# A minibinder against a Shewanella DUF192 protein

The starting design is a 63-residue minibinder that rests two helices, the acidic loop between them and its N-terminal tail against a DUF192 domain-containing protein from Shewanella.

Starting design: SVIAFNKEEMKKQLEKYEKFIKAKGGGEEEEDDDDEGDDEELLLAAKINVAFIKLLLKAMDSS

Target: MQLKSLYLGERALLNRVFLPRSFWQRARGLLGKPPLLEDEGFLFNDCRAIHMFGMRYALDIVFVDGELKICKLVPDLAPWQMAYCADAEHTLELASGSVGRLELALGQQLELR

Predicted complex (target, then binder):
């Protein structure tokens, strides 16, 4: 599983963004794993719909387009819920509360390093 | 789990999940090109993702 840092301009937002690379890494996602730490994220490439089925904790969801511009925010998506963004190319999962803590907003241009 | 909003890719994923579930119903571990945990967790993930993909496909047909 690949690991990268997330930036907004010169501002480092997260240092440990996990990028699942295989079919089964993507299939599992965070199922059966501990909650993300505040410095962690989980990024699904080529994803515009996600679910929280079987999860035991909430996540903050950030949908981004193909240029990593934020197109939808879903804070505190609870277990057994799902979310969708027609304009999204990728989906970023963050620890609950991260949208507020990092002051994320629609239209912000993110970068992975 | 992860789905592009593309019916063909969803159907391909669905087939792969259902094949995996059927094989585990017969008892043997799947030999795959990755090692993402034990078979019980992957079986759970596969069953959940099948249900999710079917919901998405139905929603797309209703619009």
């Amino acid at each position: 599983m690949q690991l990268k840092s997330l930036y907004l301009g010169e501002r480092a937002l997260l240092n440990r963004v996990f990028l699942p690379r295989s079919f089964w890494q993507r299939a599992r996602g965070l199922l059966g794993k501990p909650p993300l730490l505040e410095d962690e994220g989980f990024l699904f490439n080529d994803c515009r719909a996600i679910h929280m089925f079987g999860m035991r904790y909430a996540l903050d969801i950030v949908f981004v387009d193909g240029e990593l511009k934020i197109c939808k925010l879903v804070p505190d998506l609870a277990p057994w819920q799902m979310a969708y963004c027609a304009d999204a190319e990728h989906t970023l999962e963050l620890a609950s509360g991260s949208v507020g803590r990092l002051e994320l907003a629609l239209g912000q241009q993110l970068e992975l390093r | 789990s992860v789905i592009a909003f593309n019916k063909e890719e969803m159907k391909k994923q669905l087939e792969k999940y259902e094949k995996f579930i059927k094989a585990k119903g017969g008892g043997e571990e799947e030999e795959d090109d990755d090692d993402e945990g034990d078979d019980e967790e992957l079986l759970l993930a596969a069953k959940i993702n099948v249900a999710f993909i079917k919901l998405l496909l139905k929603a797309m047909d209703s619009s």

The binder's first helix covers target Phe23 and Trp24, and its second runs across target Leu31, His51 and Phe53. The loop reaches target Arg28, while the tail lies beside target Cys47. All structures and outcomes here are computed rather than measured, so real binding may differ.

Each round alters the reference, the best design so far, and only substitutions from improved variants carry forward.

## The tail, loop and helices

Round 1. Verdict on S1G/V2P/F5I?

Prediction: Detrimental. In the reference, binder Val2 sits against target Arg26, Phe44 and Cys47, and binder Phe5 against target Arg48. The variant cannot be placed reliably on the target, so contacts cannot show which tail substitution is responsible.

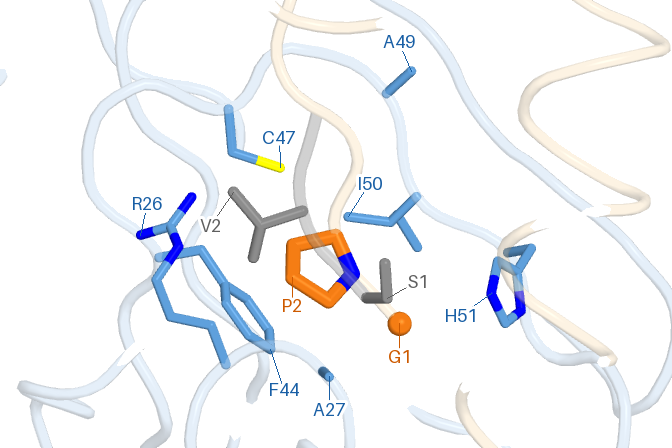
V2P and S1G near target Arg26, Phe44 and Cys47, with old side chains gray, new ones orange and target residues blue. In every panel, a dashed line is a polar contact in that particular model; the text follows the consensus of the predictions, so the two can differ.

Round 2. Is Q13D/E36D expected to be affinity-enhancing or affinity-reducing?

Prediction: Expected to be neither. Binder position 13, in the first helix, still meets target Phe23. Shortening the loop's Glu36 removes salt bridges to target Arg28 and Lys33 along with nearby packing, which suggests these contacts add little overall.

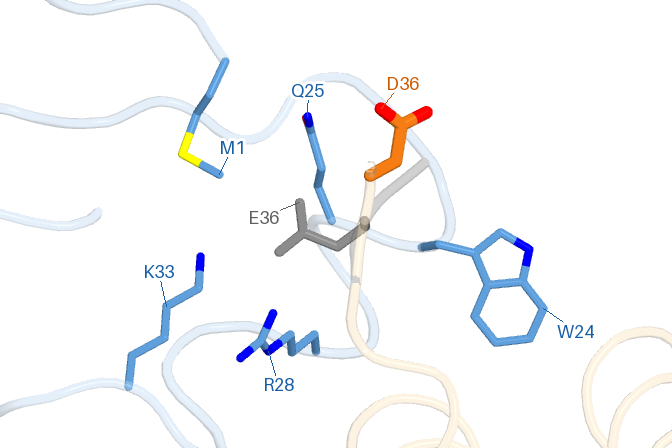
E36D beside target Trp24, Gln25, Arg28 and Lys33.

Round 3. Is predicted binding to the target enhanced by the I3A/I48N variant?

Prediction: Yes, greatly enhanced, and this becomes the reference. In the tail, Ile3 only grazes target Ala49, whereas Ala3 settles against target Cys47. In the second helix, Asn48 keeps isoleucine's contact with target Phe53 but gives up target Leu31 and His51. Less bulk may let the binder seat better, though neither substitution is tested alone.

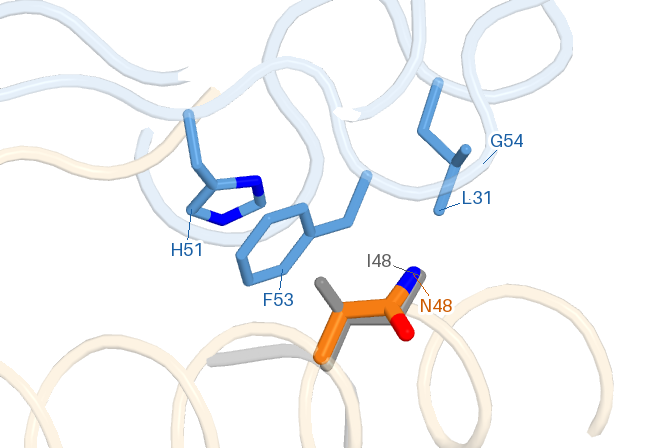
I48N among target Leu31, His51 and Phe53.

Round 4. Will V2I/Y17F let the modelled binder engage the target more strongly?

Prediction: No, about as strongly. Binder Ile2 rests on target Arg26 and Ala27, firming up valine's light contact. Binder Phe17 covers target Phe23, Trp24 and Ala27 just as tyrosine does, so the hydroxyl seems dispensable.

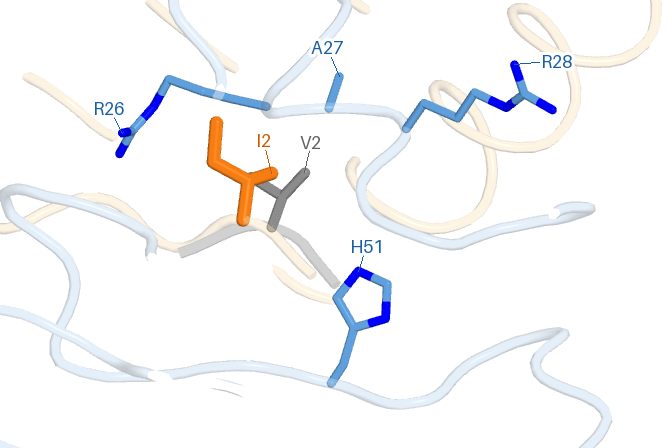
V2I beside target Arg26 and Ala27.

Round 5. Verdict on V2P/E41I?

Prediction: Beneficial, and both are kept. Binder Pro2 nestles against target Arg26, Phe44 and Cys47, and binder Ser1 gains a backbone hydrogen bond with target His51. In the second helix, Ile41 trades a salt bridge with target Arg28 for packing against that residue and target Leu31. A stiffer tail, added nonpolar contact or both could explain the gain.

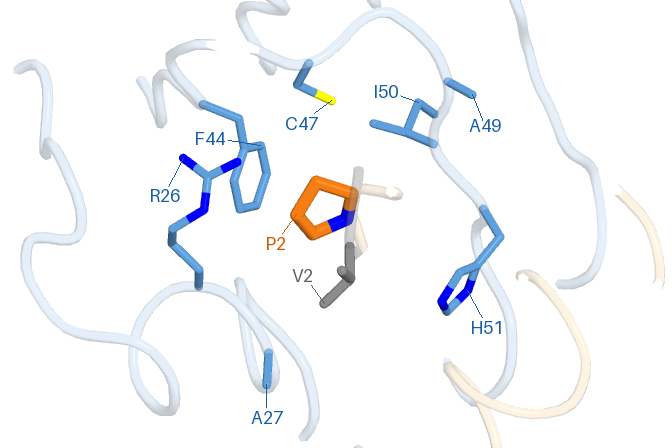
V2P beside target Arg26, Phe44 and Cys47.

Round 6. Is F5K/E36D expected to be affinity-enhancing or affinity-reducing?

Prediction: Expected to be neither. Binder Lys5 takes phenylalanine's place and forms a salt bridge with target Glu89, perhaps offset by the like charge of target Arg48 nearby. Binder Asp36 again loses glutamate's contacts without evident cost.

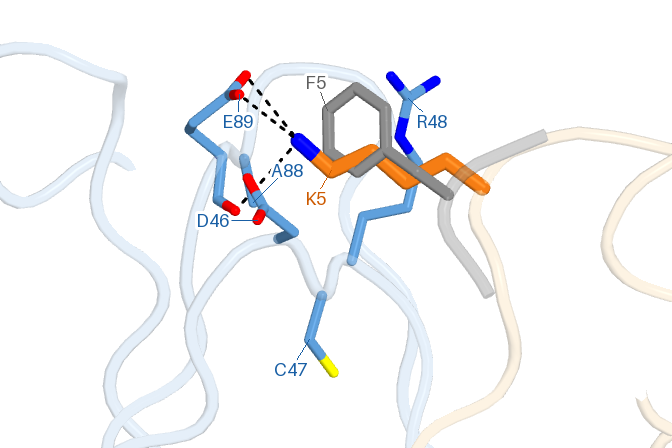
F5K among target Asp46, Arg48 and Glu89.

Round 7. Is predicted binding enhanced by the P2I/D32F variant?

Prediction: No, essentially unaltered. Binder Ile2 loses proline's snug fit, and binder Ala3 loses a backbone hydrogen bond to target Ala49. New contacts from binder Ser1 to target Phe44 and Glu93 may compensate. Loop position 32 only brushes target Trp24 either way.

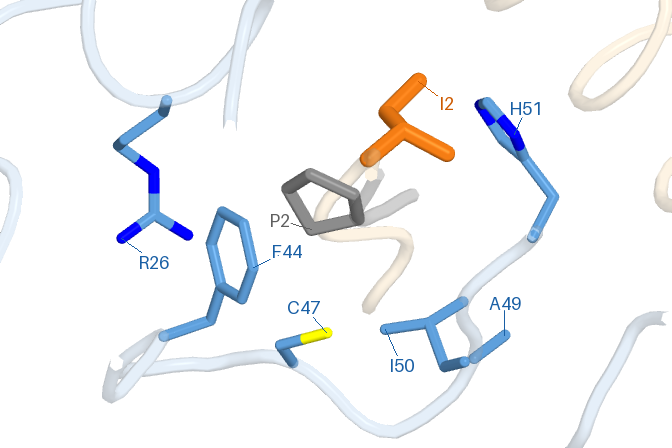
P2I near target Arg26, Phe44, Cys47 and Ala49.

## The second helix and the target's strands

Round 8. Will L44M/F52L let the modelled binder engage the target more strongly?

Prediction: No, less strongly. Binder Met44 keeps leucine's contact with target Leu31. Binder Phe52 spans target Ala49, Ile50, His51, Phe53 and Met82, but the smaller leucine misses the last two. That shorter reach is the likelier cause, even though binder Leu55 now meets target Met82.

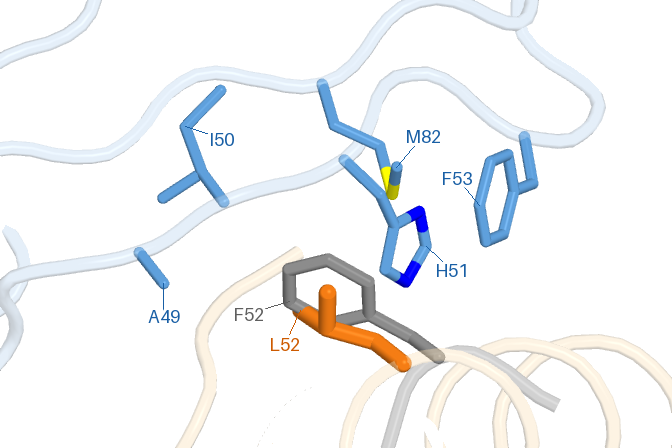
F52L facing target Ala49, His51, Phe53 and Met82.

Round 9. Verdict on D34T/N48W?

Prediction: Neutral. Binder Trp48 exchanges asparagine's hydrogen bond to the backbone of target Phe53 for contact with target Trp80, so there appears to be room for a large ring. In the loop, Thr34 loses aspartate's hydrogen bonds to target Ser22 and Trp24. Gains and losses may cancel.

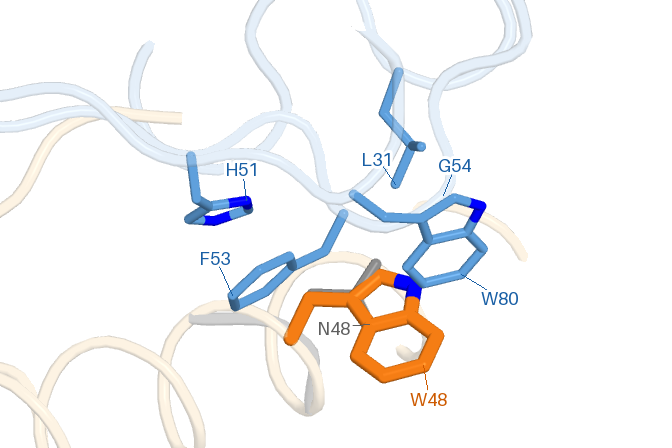
N48W beside target Phe53 and Trp80.

## The flanks of the interface

Round 10. Is S1G/F5L/N6T expected to be affinity-enhancing or affinity-reducing?

Prediction: Expected to be enhancing, and all three join the reference. Binder Leu5 keeps phenylalanine's contacts with target Asp46, Arg48 and Glu89 and adds target Cys47, possibly a better fit. Binder Gly1 retains only the backbone hydrogen bond with target His51, and binder position 6 makes no lasting contact either way. S1G and V2P, both part of the setback in round 1, evidently can be accommodated in other company.

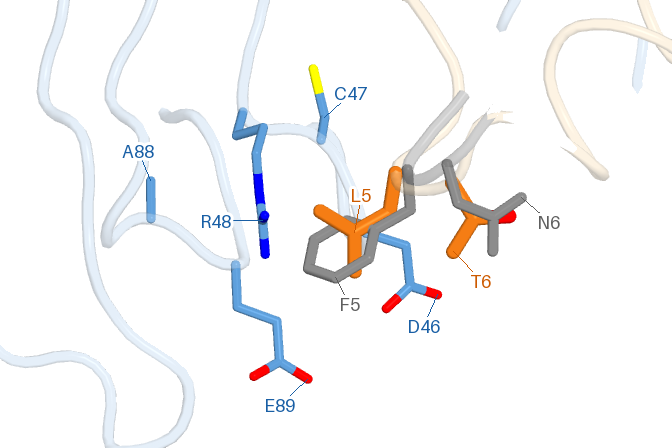
F5L and N6T with target Asp46, Cys47, Arg48 and Glu89.

Round 11. Is predicted binding enhanced by the Q13D/L55M variant?

Prediction: Yes, enhanced, and both carry forward. In the second helix, Leu55 hardly reaches target Met82, while the longer, flexible methionine lies against both it and target Phe53. Binder Asp13 also sits closer to target Phe23. Since Q13D belongs to a neutral pair in round 2, methionine is the likelier contributor, though this is unproven.

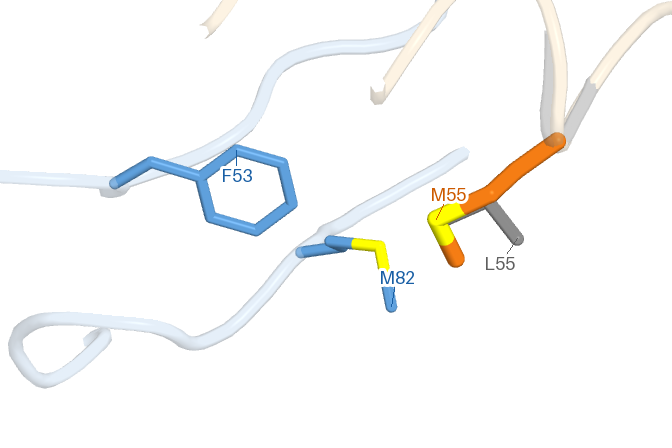
L55M beside target Phe53 and Met82.

Round 12. Will E31I/G37L let the modelled binder engage the target more strongly?

Prediction: No, about as strongly. Neither new hydrophobic side chain in the loop finds a stable partner. Binder Glu36 loses packing against target Trp24 and Arg28, again with no apparent penalty.

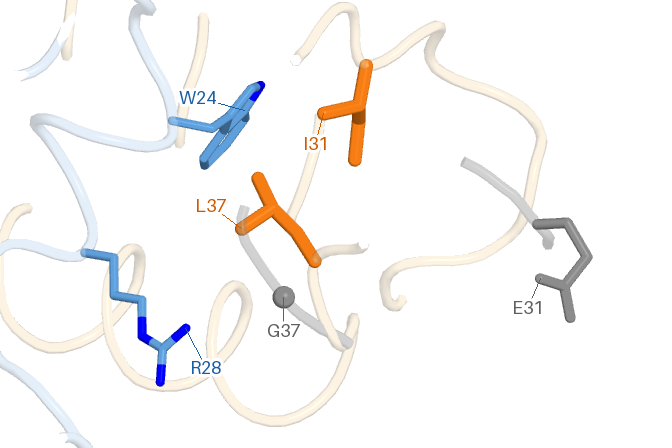
G37L and E31I with target Trp24 and Arg28.

Round 13. Verdict on E31I/S62N?

Prediction: Neutral. Binder positions 31, in the loop, and 62, at the end of the second helix, make no consistent contact before or after, which probably explains the indifference.

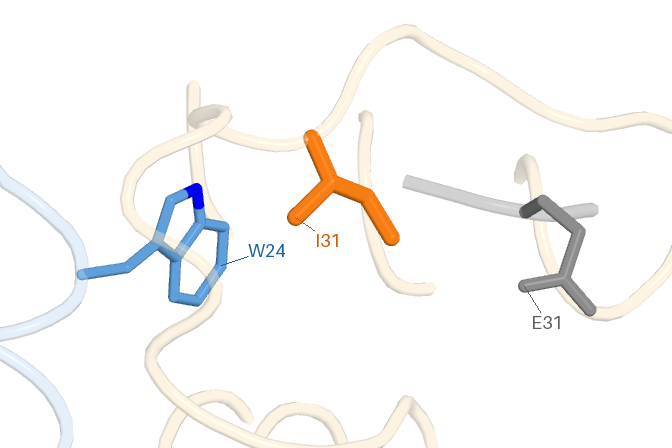
E31I with target Trp24, the old binder overlaid on the new pose.

## The face of the second helix

Round 14. Is G25A/L44V expected to be affinity-enhancing or affinity-reducing?

Prediction: Expected to be neither. Binder Val44, though shorter than leucine, still reaches target Leu31, and position 25 in the first helix stays off the interface.

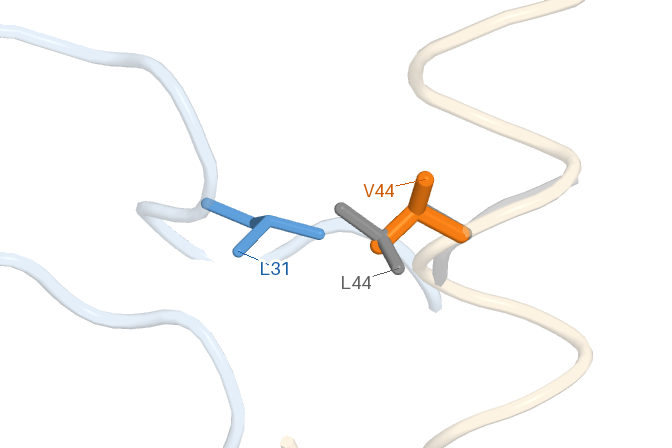
L44V beside target Leu31.

Round 15. Is predicted binding enhanced by the I41Q/F52V variant?

Prediction: No, greatly diminished. The binder's polar Gln41 loses target Leu31, and its small Val52 loses target Ala49, Ile50 and Met82. The backbone hydrogen bond between binder Leu5 and target Asp46 also disappears. Thinning two hydrophobic contacts at once plausibly explains the drop, but their shares cannot be separated.

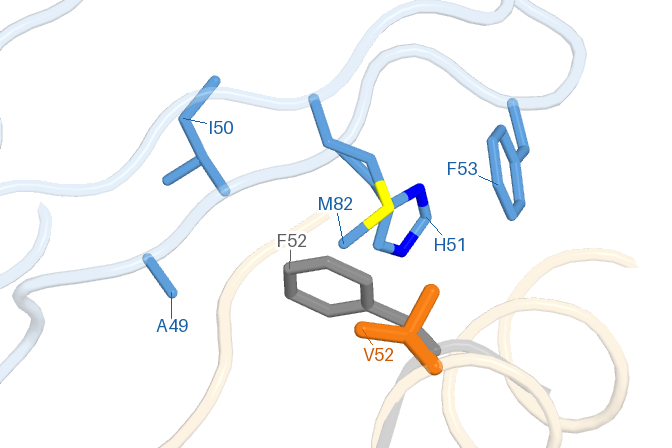
F52V facing target Ala49, Ile50, His51, Phe53 and Met82.

Round 16. Will G37W/F52M let the modelled binder engage the target more strongly?

Prediction: No, about as strongly. Binder Met52 loses target Phe53 but, unlike leucine or valine, still reaches target Met82, suggesting that reach matters more than aromaticity. In the loop, Trp37 gains contact with target Trp24 as binder Glu36 loses it.

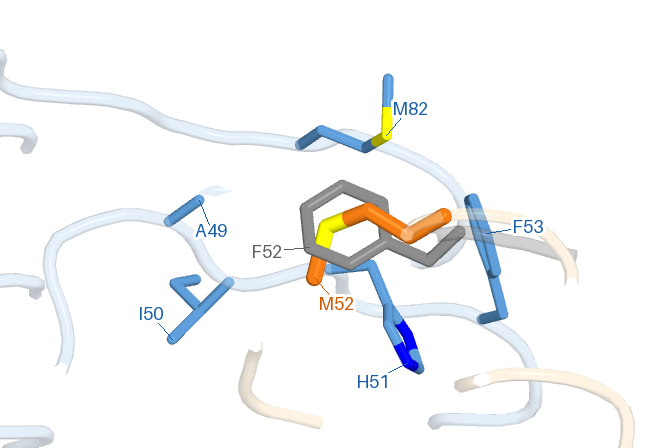
F52M facing target Ala49, His51, Phe53 and Met82.

## What the target wants

The best design comes from round 11 and is predicted to be far better than the start. It carries S1G/V2P/I3A/F5L/N6T/Q13D/E41I/I48N/L55M, and its interface is modelled with confidence.

Final design: GPAALTKEEMKKDLEKYEKFIKAKGGGEEEEDDDDEGDDEILLLAAKNNVAFIKMLLKAMDSS

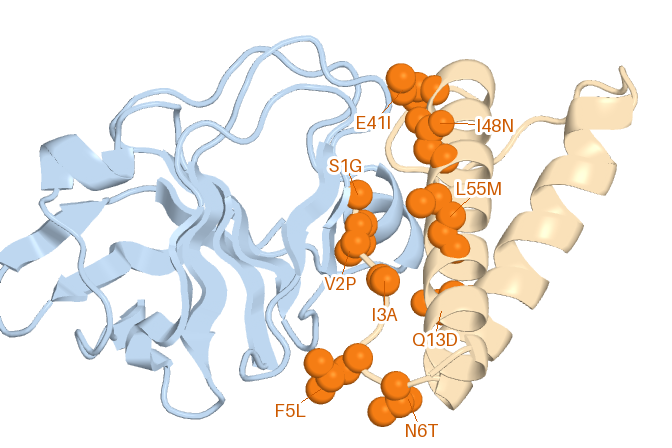
The final complex, with the target pale blue, the binder pale orange and side chains that differ from the start as orange spheres.

The predictions favor a tail whose backbone hydrogen-bonds to target His51, Ala49 and Asp46, with small residues at binder positions 1 and 3, proline at 2 and leucine at 5.

On the second helix, they favor hydrophobic Ile41 against target Arg28 and Leu31, phenylalanine or methionine at 52 reaching target Met82, and Met55 alongside. Binder Asn48 hydrogen-bonds to the target backbone, although tryptophan is tolerated there. Binder Tyr17 and Phe20 cover target Trp24, and binder Asn49 hydrogen-bonds to target Ala27 and His51, but no round tests removing these contacts.

The predictions argue against shorter branched side chains at binder position 52, especially together with a polar residue at 41. They show little response to variants that strip the loop of salt bridges or add hydrophobic groups to it. Because substitutions always arrive in groups, each preference at a single position remains an inference.